Designing an antibody against a HicB family antitoxin

The surface this antibody covers combines strands bearing an exposed phenylalanine, a helix with methionine and alanine side chains, and a scattering of acidic residues. It belongs to a HicB family antitoxin from a type II toxin-antitoxin system. All structures and binding outcomes described here come from computation, and none has been measured in a laboratory.

Target sequence: MDVRYTVILEPDAGAFNVIVPALPEVATFGKTPEEALAMAREAIQAVLEDRTAHGEEIPPSDVGTARIETVAISLPAA

Starting antibody variable domains: VH: QVKLQQSGAEFVKAGASVKLSCKTSGYSFRFQQIHWVKQSPGQGLEWIGEIFPPVDFTNYNQKFKGKATLTVDKSSSTAYMHLNSLTSEDSAVYYCTSLFAGRMSWGQGTTVTVSS VL: DIELTQSPLSLPVSLGDQASISCTSSQSLQRIGRPDLFHWYLQKPGQSPKLLIYTVSRRASGVPDRFSGSGSGTDFTLKISRVEAADLGIYFCSQLLFRSLTFGGGTKLEIK

Modelled complex:
């Protein structure tokens, strides 16, 4: 059974922190966005295994539960 | 469960260097963010730096740049911290820690005593 | 650098009391969708610190449910609903924002 989770990459000190809202204990990173996503896949798997070993709940997929949008705003002078 | 076993106490003269070790077990070493922390007598906890081998990353507290060097041996799942040019101010307990799954696991600490 | 200020520095209690320890950050730790890497530890004499609470409110393995953590932004709290002798020692908070791990100065939980 496949699950899908939102991953947020936060630039920090020359790296990209991995944030997984459904799995707040995930705390990995990479030096590039691609590396950070690779680390995220592995860390998510490890955290789900850890939760299972401790009898903790596996959250449902969070795909389609939130939308990320951008809006353009004009300010009077920068 | 991650376990961290640190090397034994060090009694060294001022000006010398020391290399502390921290052997990990439990989970794969590649998932572990290893941090080093100093605790001086009567002082709090000071972060020295971090090493994360899967992405070849090291990062140091500015205070400890030039004092500490962090390395790893992936084949033995062991992290090392080299402290150079020791002074009495370097006398402390040094901990290694591992961040995994949001949790920090701590080694037992290594006491370094620097004599003048 | 982010500074963490704990309050109180010393907390005398009787066994069975409720205890509350505060940790205040010099700047907000909150980000959109970010889990706060904010932790609580207990250090007993002659021992290394031991994790109690991670990511603000999650209890570490083997930590009883009388320990609870809460907070966001700059203000974080550890509560112990019924203090037992095993809970005595020094409590530290920590955070890992901007790839910089910092610790609070400690709160000693001790018998009145």
């Amino acid at each position: 059974m496949d699950v899908r989770y939102t991953v947020i990459l936060e630039p920090d000190a020359g790296a990209f922190n991995v944030i997984v809202p459904a799995l707040p204990e995930v705390a990995t990173f990479g030096k590039t966005p691609e590396e950070a996503l690779a680390m995220a896949r592995e860390a998510i798997q490890a955290v789900l295994e850890d939760r299972t070993a401790h009898g903790e709940e596996i959250p449902p997929s969070d795909v389609g539960t939130a939308r990320i949008e951008t809006v353009a705003i004009s300010l009077p002078a920068a | 469960q991650v376990k961290l076993q640190q090397s034994g106490a060090e009694f060294v003269k001022a000006g010398a260097s020391v290399k502390l070790s921290c052997k990990t077990s439990g989970y794969s070493f590649r998932f572990q963010q290893i941090h080093w922390v100093k605790q001086s007598p009567g002082q709090g906890l000071e972060w020295i730096g971090e090493i994360f081998p899967p992405v070849d990353f090291t990062n140091y507290n500015q205070k400890f740049k030039g004092k500490a060097t962090l390395t790893v041996d992936k084949s033995s799942s062991t992290a090392y911290m080299h402290l150079n040019s020791l002074t009495s101010e370097d006398s402390a307990v040094y901990y290694c820690t591992s961040l995994f799954a949001g949790r920090m696991s701590w080694g037992q600490g290594t006491t370094v005593t620097v004599s003048s | 650098d982010i500074e963490l200020t704990q309050s109180p520095l010393s907390l005398p209690v009787s066994l069975g009391d409720q205890a509350s320890i505060s940790c205040t950050s010099s700047q907000s730790l909150q980000r959109i969708g970010r889990p706060d890497l904010f932790h609580w530890y207990l250090q007993k004499p002659g021992q290394s610190p031991k994790l109690l609470i991670y990511t603000v409110s999650r209890r570490a393995s083997g930590v009883p449910d009388r320990f609870s953590g809460s907070g966001s932004g700059t203000d974080f709290t550890l509560k112990i609903s019924r203090v037992e002798a095993a809970d005595l020692g020094i409590y530290f908070c920590s955070q890992l924002l901007f790839r910089s791990l910092t610790f609070g100065g400690g709160t000693k939980l001790e018998i009145k």

Residues are numbered sequentially along each chain, without a standard antibody scheme. In each round, a script makes substitutions in the best design so far, and the result is compared with that design.

Round 1. Heavy-chain valine 55 changes to methionine. In the CDR-H2 binding loop, the valine rests against target Phe29, Glu35 and Met39, and its backbone hydrogen bonds to Lys31. The variant is predicted to bind worse and is dropped. It yields no reliable model of the complex, but this spot may suit a short, branched side chain better than a long, flexible one.

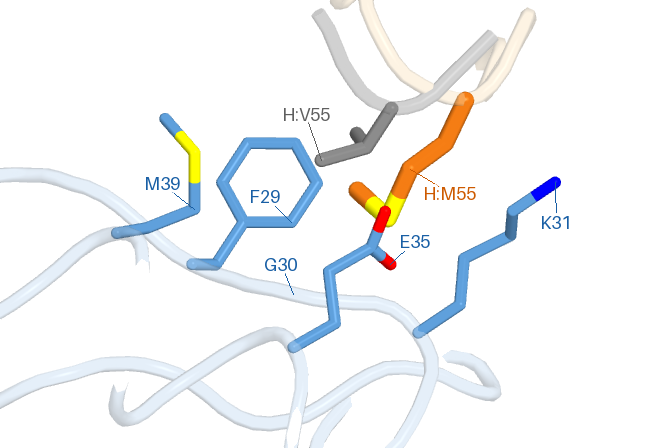
Heavy-chain valine 55 to methionine near target Phe29, Lys31 and Met39, with the old side chain gray, the new one orange and target residues blue. The close-ups each come from a single predicted structure, whose polar contacts are dashed; only those that persist from model to model count as bonds in the text.

Round 2. The heavy chain takes three substitutions: phenylalanine 52 to threonine, leucine 99 to valine and alanine 101 to tyrosine. The phenylalanine lies against target Phe29 and Met39. In CDR-H3, the leucine grazes target Ala27, and the alanine grazes Glu25, Val47 and Asp50. The combination is inferior by the score and is set aside. Its placement is uncertain, so lost aromatic packing and crowding by tyrosine are only possible explanations.

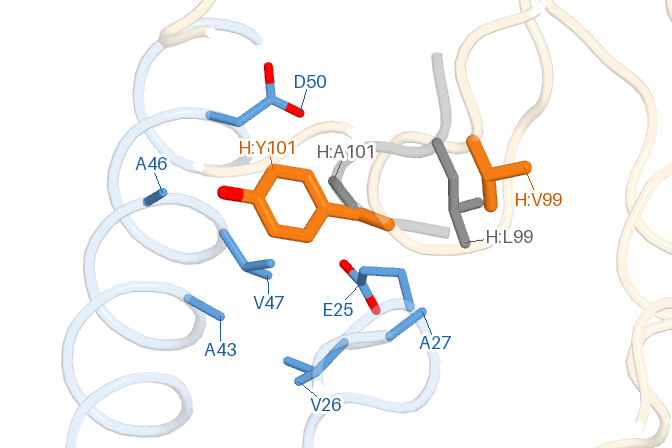
Heavy-chain alanine 101 to tyrosine and leucine 99 to valine, near target Glu25, Ala27, Val47 and Asp50.

Round 3. Heavy-chain glutamate 50 changes to methionine, and light-chain serine 61, in CDR-L2, to proline. The old residues only brush target Phe29 and His54, respectively. This design is predicted to bind far better, and both substitutions are kept. Methionine now packs against Phe29 and proline against His54, while heavy-chain Ala101 settles onto target Val47 and Asp50. Nonpolar contact with the two rings plausibly outweighs losses elsewhere, including a backbone hydrogen bond to target Glu25, though neither substitution can be credited alone.

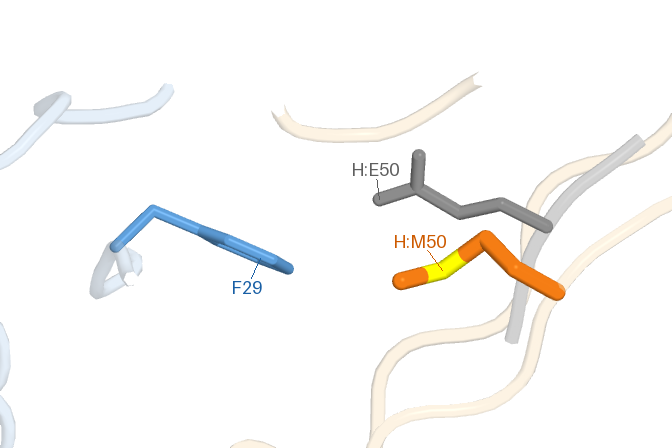
Heavy-chain glutamate 50 to methionine, beside target Phe29.

Round 4. The substitutions are heavy-chain valine 55 to alanine, heavy-chain glycine 102 to arginine and light-chain phenylalanine 98 to methionine. The valine nestles among target Phe29, Gly30, Lys31, Glu35 and Met39, the glycine skims Glu25, and the phenylalanine covers Asn17 and Ala27. The model finds this variant far less likely to bind, and it is discarded. No dependable structure emerges, but giving up two well-fitted side chains could explain the loss.

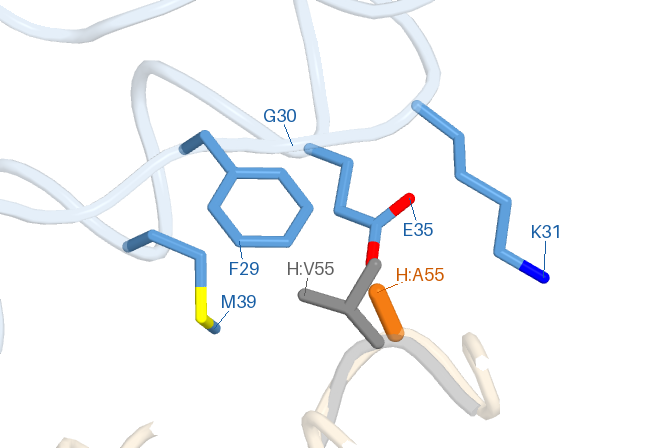
Heavy-chain valine 55 to alanine, near target Phe29, Lys31, Glu35 and Met39.

Round 5. Heavy-chain phenylalanine 52 changes to leucine, light-chain isoleucine 32 to phenylalanine and light-chain arginine 58 to proline. The original phenylalanine contacts target Phe29 and Met39, and the isoleucine just reaches Ile8 and Ile19. The arginine forms salt bridges with target Glu25 and Glu56, despite the like charge of nearby Arg51. The result is far inferior by the score and is not kept. Its geometry is unresolved, but proline cannot replace those salt bridges, which may contribute.

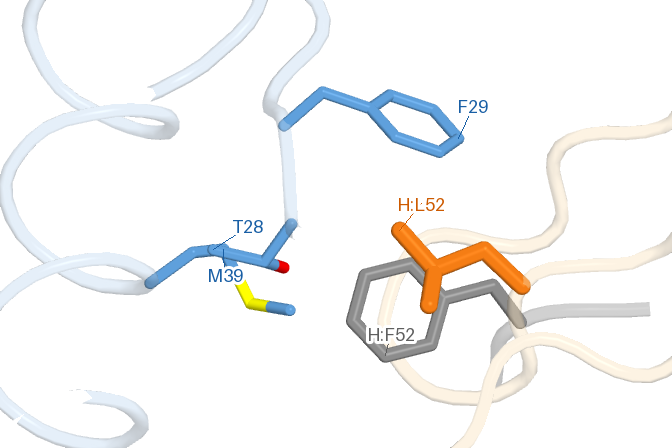
Heavy-chain phenylalanine 52 to leucine, near target Thr28, Phe29 and Met39.

Round 6. Heavy-chain phenylalanine 31 changes to leucine, heavy-chain phenylalanine 57 to tyrosine and light-chain arginine 31 to histidine. The rings touch target Glu42 and Phe29, respectively, and the arginine forms a salt bridge with Glu10. The set is predicted to stabilize the complex and carries forward. Leucine retains Glu42, tyrosine adds Lys31, and histidine hardly reaches Glu10. The backbone of heavy-chain Asp56 also gains a hydrogen bond to target Lys31, so gains there may offset the lost salt bridge.

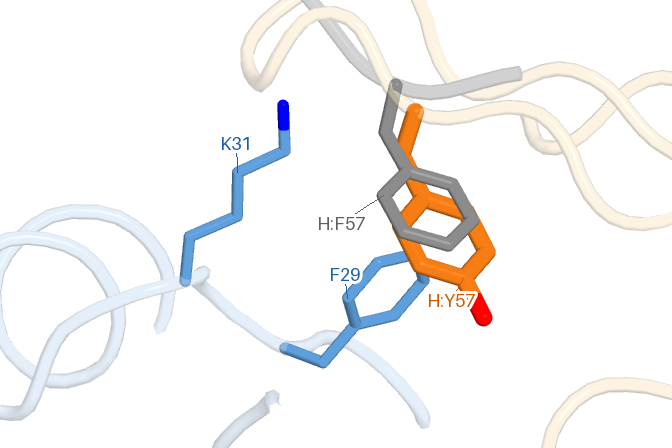
Heavy-chain phenylalanine 57 to tyrosine, beside target Phe29 and Lys31.

Round 7. The substitutions are heavy-chain tyrosine 57 to tryptophan, heavy-chain glycine 102 to serine and light-chain tyrosine 54, a framework residue, to glutamate. The first tyrosine leans on target Phe29 and Lys31, while the glycine lightly touches Glu25 and the second tyrosine Glu56. The variant is predicted to bind worse and is dropped. Tryptophan adds target Gly14 and Ala15, and serine hydrogen bonds to Glu25, but the glutamate finds no lasting partner and heavy-chain Asp56 loses its hydrogen bond. Negative charge near an acidic patch may cost more than the new contacts return.

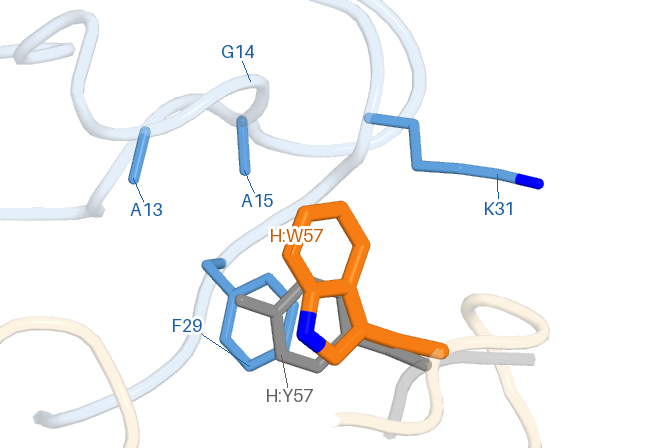
Heavy-chain tyrosine 57 to tryptophan, near target Gly14, Ala15, Phe29 and Lys31.

Round 8. Heavy-chain phenylalanine 100, which sits against Ala46 on the target's helix, changes to tyrosine. This substitution is superior by the score and joins the best design so far. The ring still meets Ala46, while light-chain Thr55 shifts from target Glu25 to Pro24. The added hydroxyl is the only chemical difference, but it shows no hydrogen bond to the target, so the contacts leave the gain unexplained.

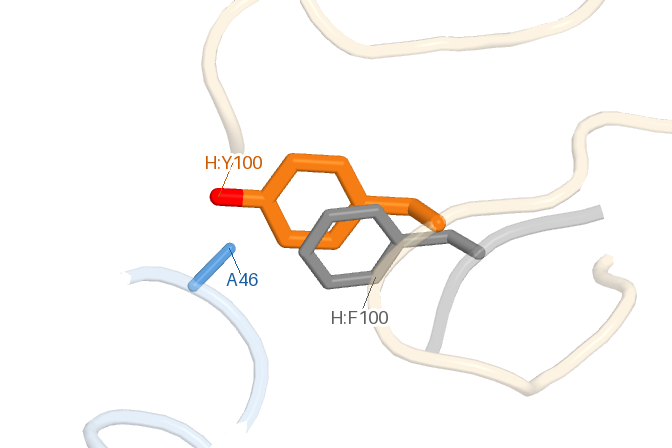
Heavy-chain phenylalanine 100 to tyrosine, beside target Ala46.

Round 9. In the heavy chain, leucine 31 returns to phenylalanine, proline 54 changes to alanine and tyrosine 57 returns to phenylalanine. Going in, they contact target Glu42, Met39 and Phe29, respectively. By the model, this design is more likely to bind, and all three are kept. Those contacts persist, with the ring at 31 adding target Met39 and the ring at 57 touching Lys31, although heavy-chain Arg30 loses its salt bridge to target Glu42. Fuller coverage of Met39 or a less constrained loop may help, but the effects cannot be separated.

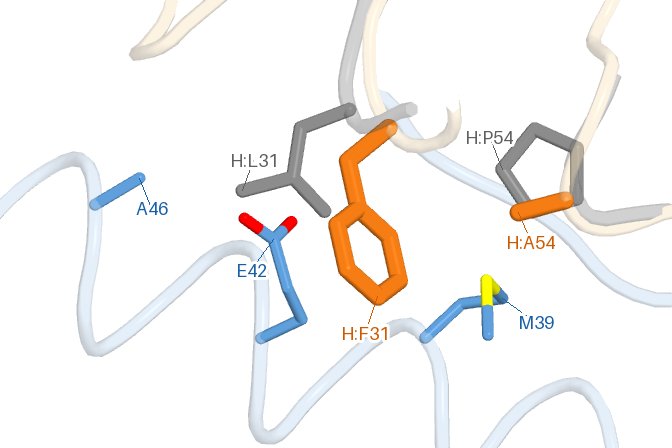
Heavy-chain leucine 31 to phenylalanine and proline 54 to alanine, near target Met39, Glu42 and Ala46.

Round 10. Heavy-chain alanine 54 changes to threonine, heavy-chain valine 55 to glutamine and light-chain arginine 58 to aspartate. The alanine touches target Met39, the valine fits among Gly30, Lys31, Glu35 and Met39, and the arginine pairs with Glu25 and Glu56. The set is predicted to destabilize the complex greatly and is rejected. There is no trustworthy structure, but repulsion between aspartate and the two glutamates is a reasonable suspect, as are larger polar groups beside Met39.

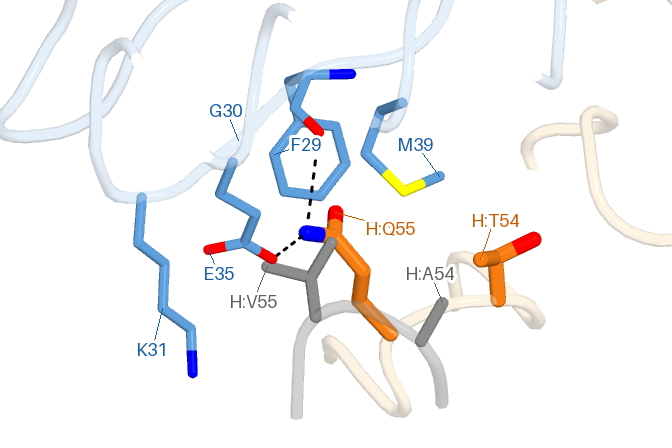
Heavy-chain valine 55 to glutamine and alanine 54 to threonine, near target Lys31, Glu35 and Met39.

Round 11. The substitutions are heavy-chain phenylalanine 52 to tryptophan, light-chain arginine 34 to alanine and light-chain tyrosine 54 to phenylalanine. In order, the old residues cover target Phe29 and Met39, form a salt bridge with Glu10, and rest on Glu25. The variant is predicted to bind far worse and is discarded. Both new rings keep their partners, but the salt bridge disappears, and heavy-chain Ala54 and Val55 lose packing with target Met39, Gly30 and Lys31 between them. Tryptophan may displace its loop, compounding the lost charge pair.

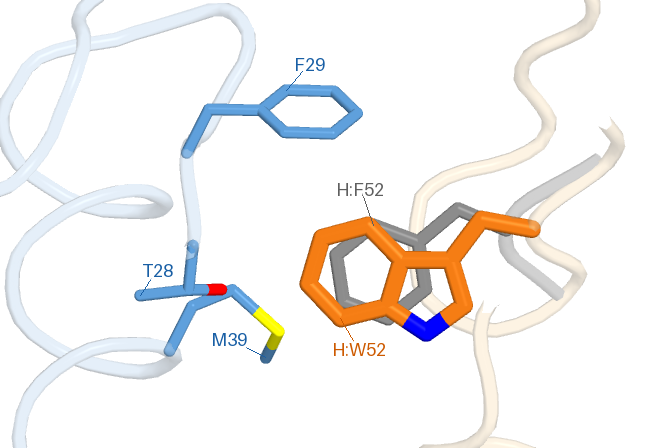
Heavy-chain phenylalanine 52 to tryptophan, near target Thr28, Phe29 and Met39.

Round 12. Heavy-chain phenylalanine 52 changes to leucine, heavy-chain valine 55 to phenylalanine and light-chain arginine 99 to tryptophan. The first two cover the patch around target Phe29, Lys31 and Met39. The arginine, in CDR-L3, forms a salt bridge with target Asp12, hydrogen bonds to its backbone and to Asn17, and touches Phe29. This design is far inferior by the score and is dropped. All three replacements pack against the target, but the arginine's polar bonds and the valine's backbone bond to Lys31 vanish, suggesting that nonpolar contact cannot make up for them.

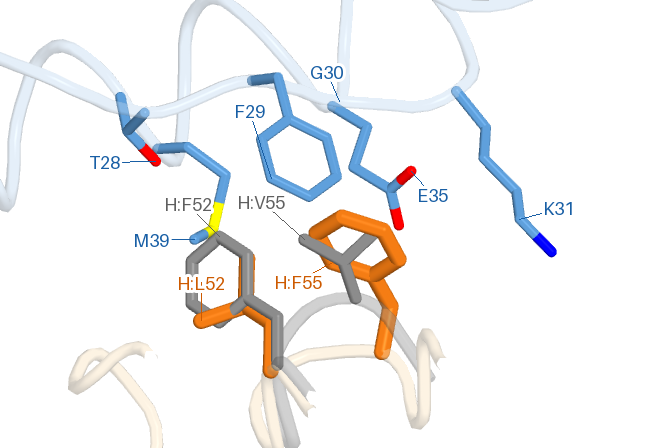
Heavy-chain valine 55 to phenylalanine and phenylalanine 52 to leucine, near target Phe29, Lys31 and Met39.

Round 13. Heavy-chain valine 55 changes to tyrosine, heavy-chain arginine 103 to asparagine and light-chain histidine 31 to asparagine. The valine occupies its niche by target Lys31 and Met39, the arginine forms a salt bridge with Asp50, and the histidine skims Glu10. By the model, the variant is far less likely to bind, so it is set aside. It cannot be placed reliably, but crowding in the niche and the missing positive charge could both matter.

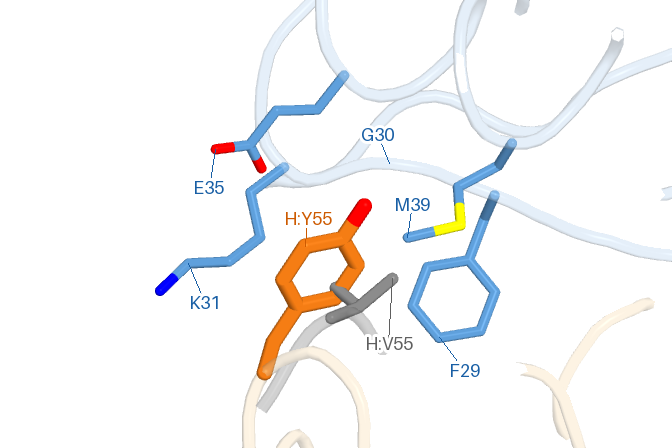
Heavy-chain valine 55 to tyrosine, near target Phe29, Lys31, Glu35 and Met39.

Round 14. Light-chain arginine 59, which has no persistent target contact, changes to lysine. Predicted binding is about the same, and the arginine stays. Lysine just reaches target Glu56, and light-chain Arg58 gains a salt bridge with target Glu57. Exchanging one positive residue for another at the periphery probably matters little.

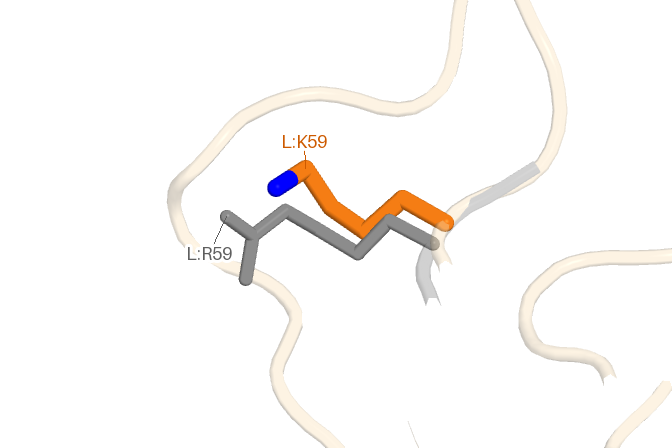
Light-chain arginine 59 to lysine, with no target residue close enough to be drawn.

Round 15. Heavy-chain tyrosine 27, in CDR-H1, changes to histidine. The tyrosine hydrogen bonds to target Asp50 in the starting design but by now has no consistent partner. The variant is roughly equal by the score and is not adopted. Histidine also makes no lasting contact, which likely explains the indifference.

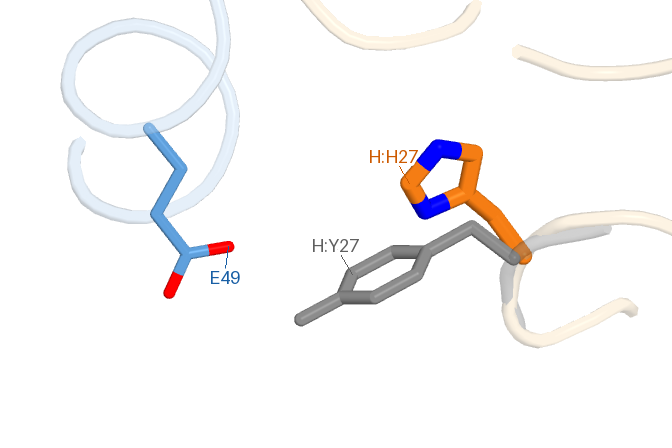
Heavy-chain tyrosine 27 to histidine, near target Glu49.

The best design overall comes from round 9. It is predicted to bind far better than the start, with a confidently modelled interface. Its net substitutions are heavy-chain glutamate 50 to methionine, proline 54 to alanine and phenylalanine 100 to tyrosine, plus light-chain arginine 31 to histidine and serine 61 to proline.

Final design: VH: QVKLQQSGAEFVKAGASVKLSCKTSGYSFRFQQIHWVKQSPGQGLEWIGMIFPAVDFTNYNQKFKGKATLTVDKSSSTAYMHLNSLTSEDSAVYYCTSLYAGRMSWGQGTTVTVSS VL: DIELTQSPLSLPVSLGDQASISCTSSQSLQHIGRPDLFHWYLQKPGQSPKLLIYTVSRRAPGVPDRFSGSGSGTDFTLKISRVEAADLGIYFCSQLLFRSLTFGGGTKLEIK

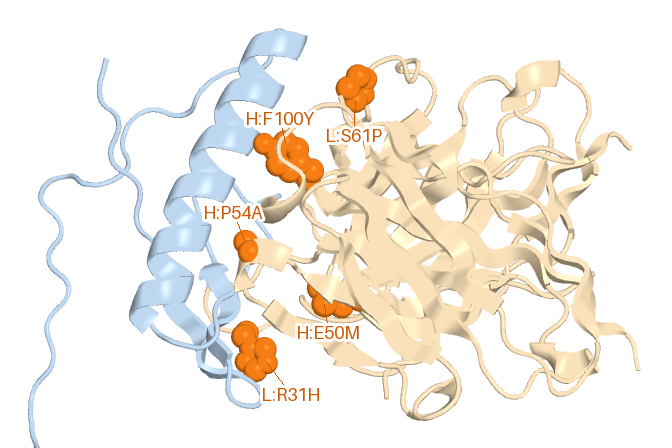
The whole final complex, with the target pale blue, the binder pale orange and side chains that differ from the start as orange spheres.

The predictions favor a closely fitted nonpolar cluster around target Phe29 and Met39, built from heavy-chain Phe31, Met50, Phe52, Ala54, Val55 and Phe57. Nearby, they favor heavy-chain Tyr100 over target Ala46 and light-chain Pro61 against target His54. Around this packing, they favor arginines facing acids: heavy-chain Arg103 at target Asp50, and light-chain Arg34 at target Glu10, Arg58 at Glu25 and Glu56, and Arg99 at Asp12.

They disfavor resizing heavy-chain Val55 or Phe52, removing those four arginines, or adding negative charge near target Glu25 and Glu56. Most of this evidence comes from grouped substitutions, and only the preferences for valine over methionine at heavy-chain 55 and tyrosine over phenylalanine at heavy-chain 100 are isolated. For this target, the model appears to reward matched shape and charge more than added bulk.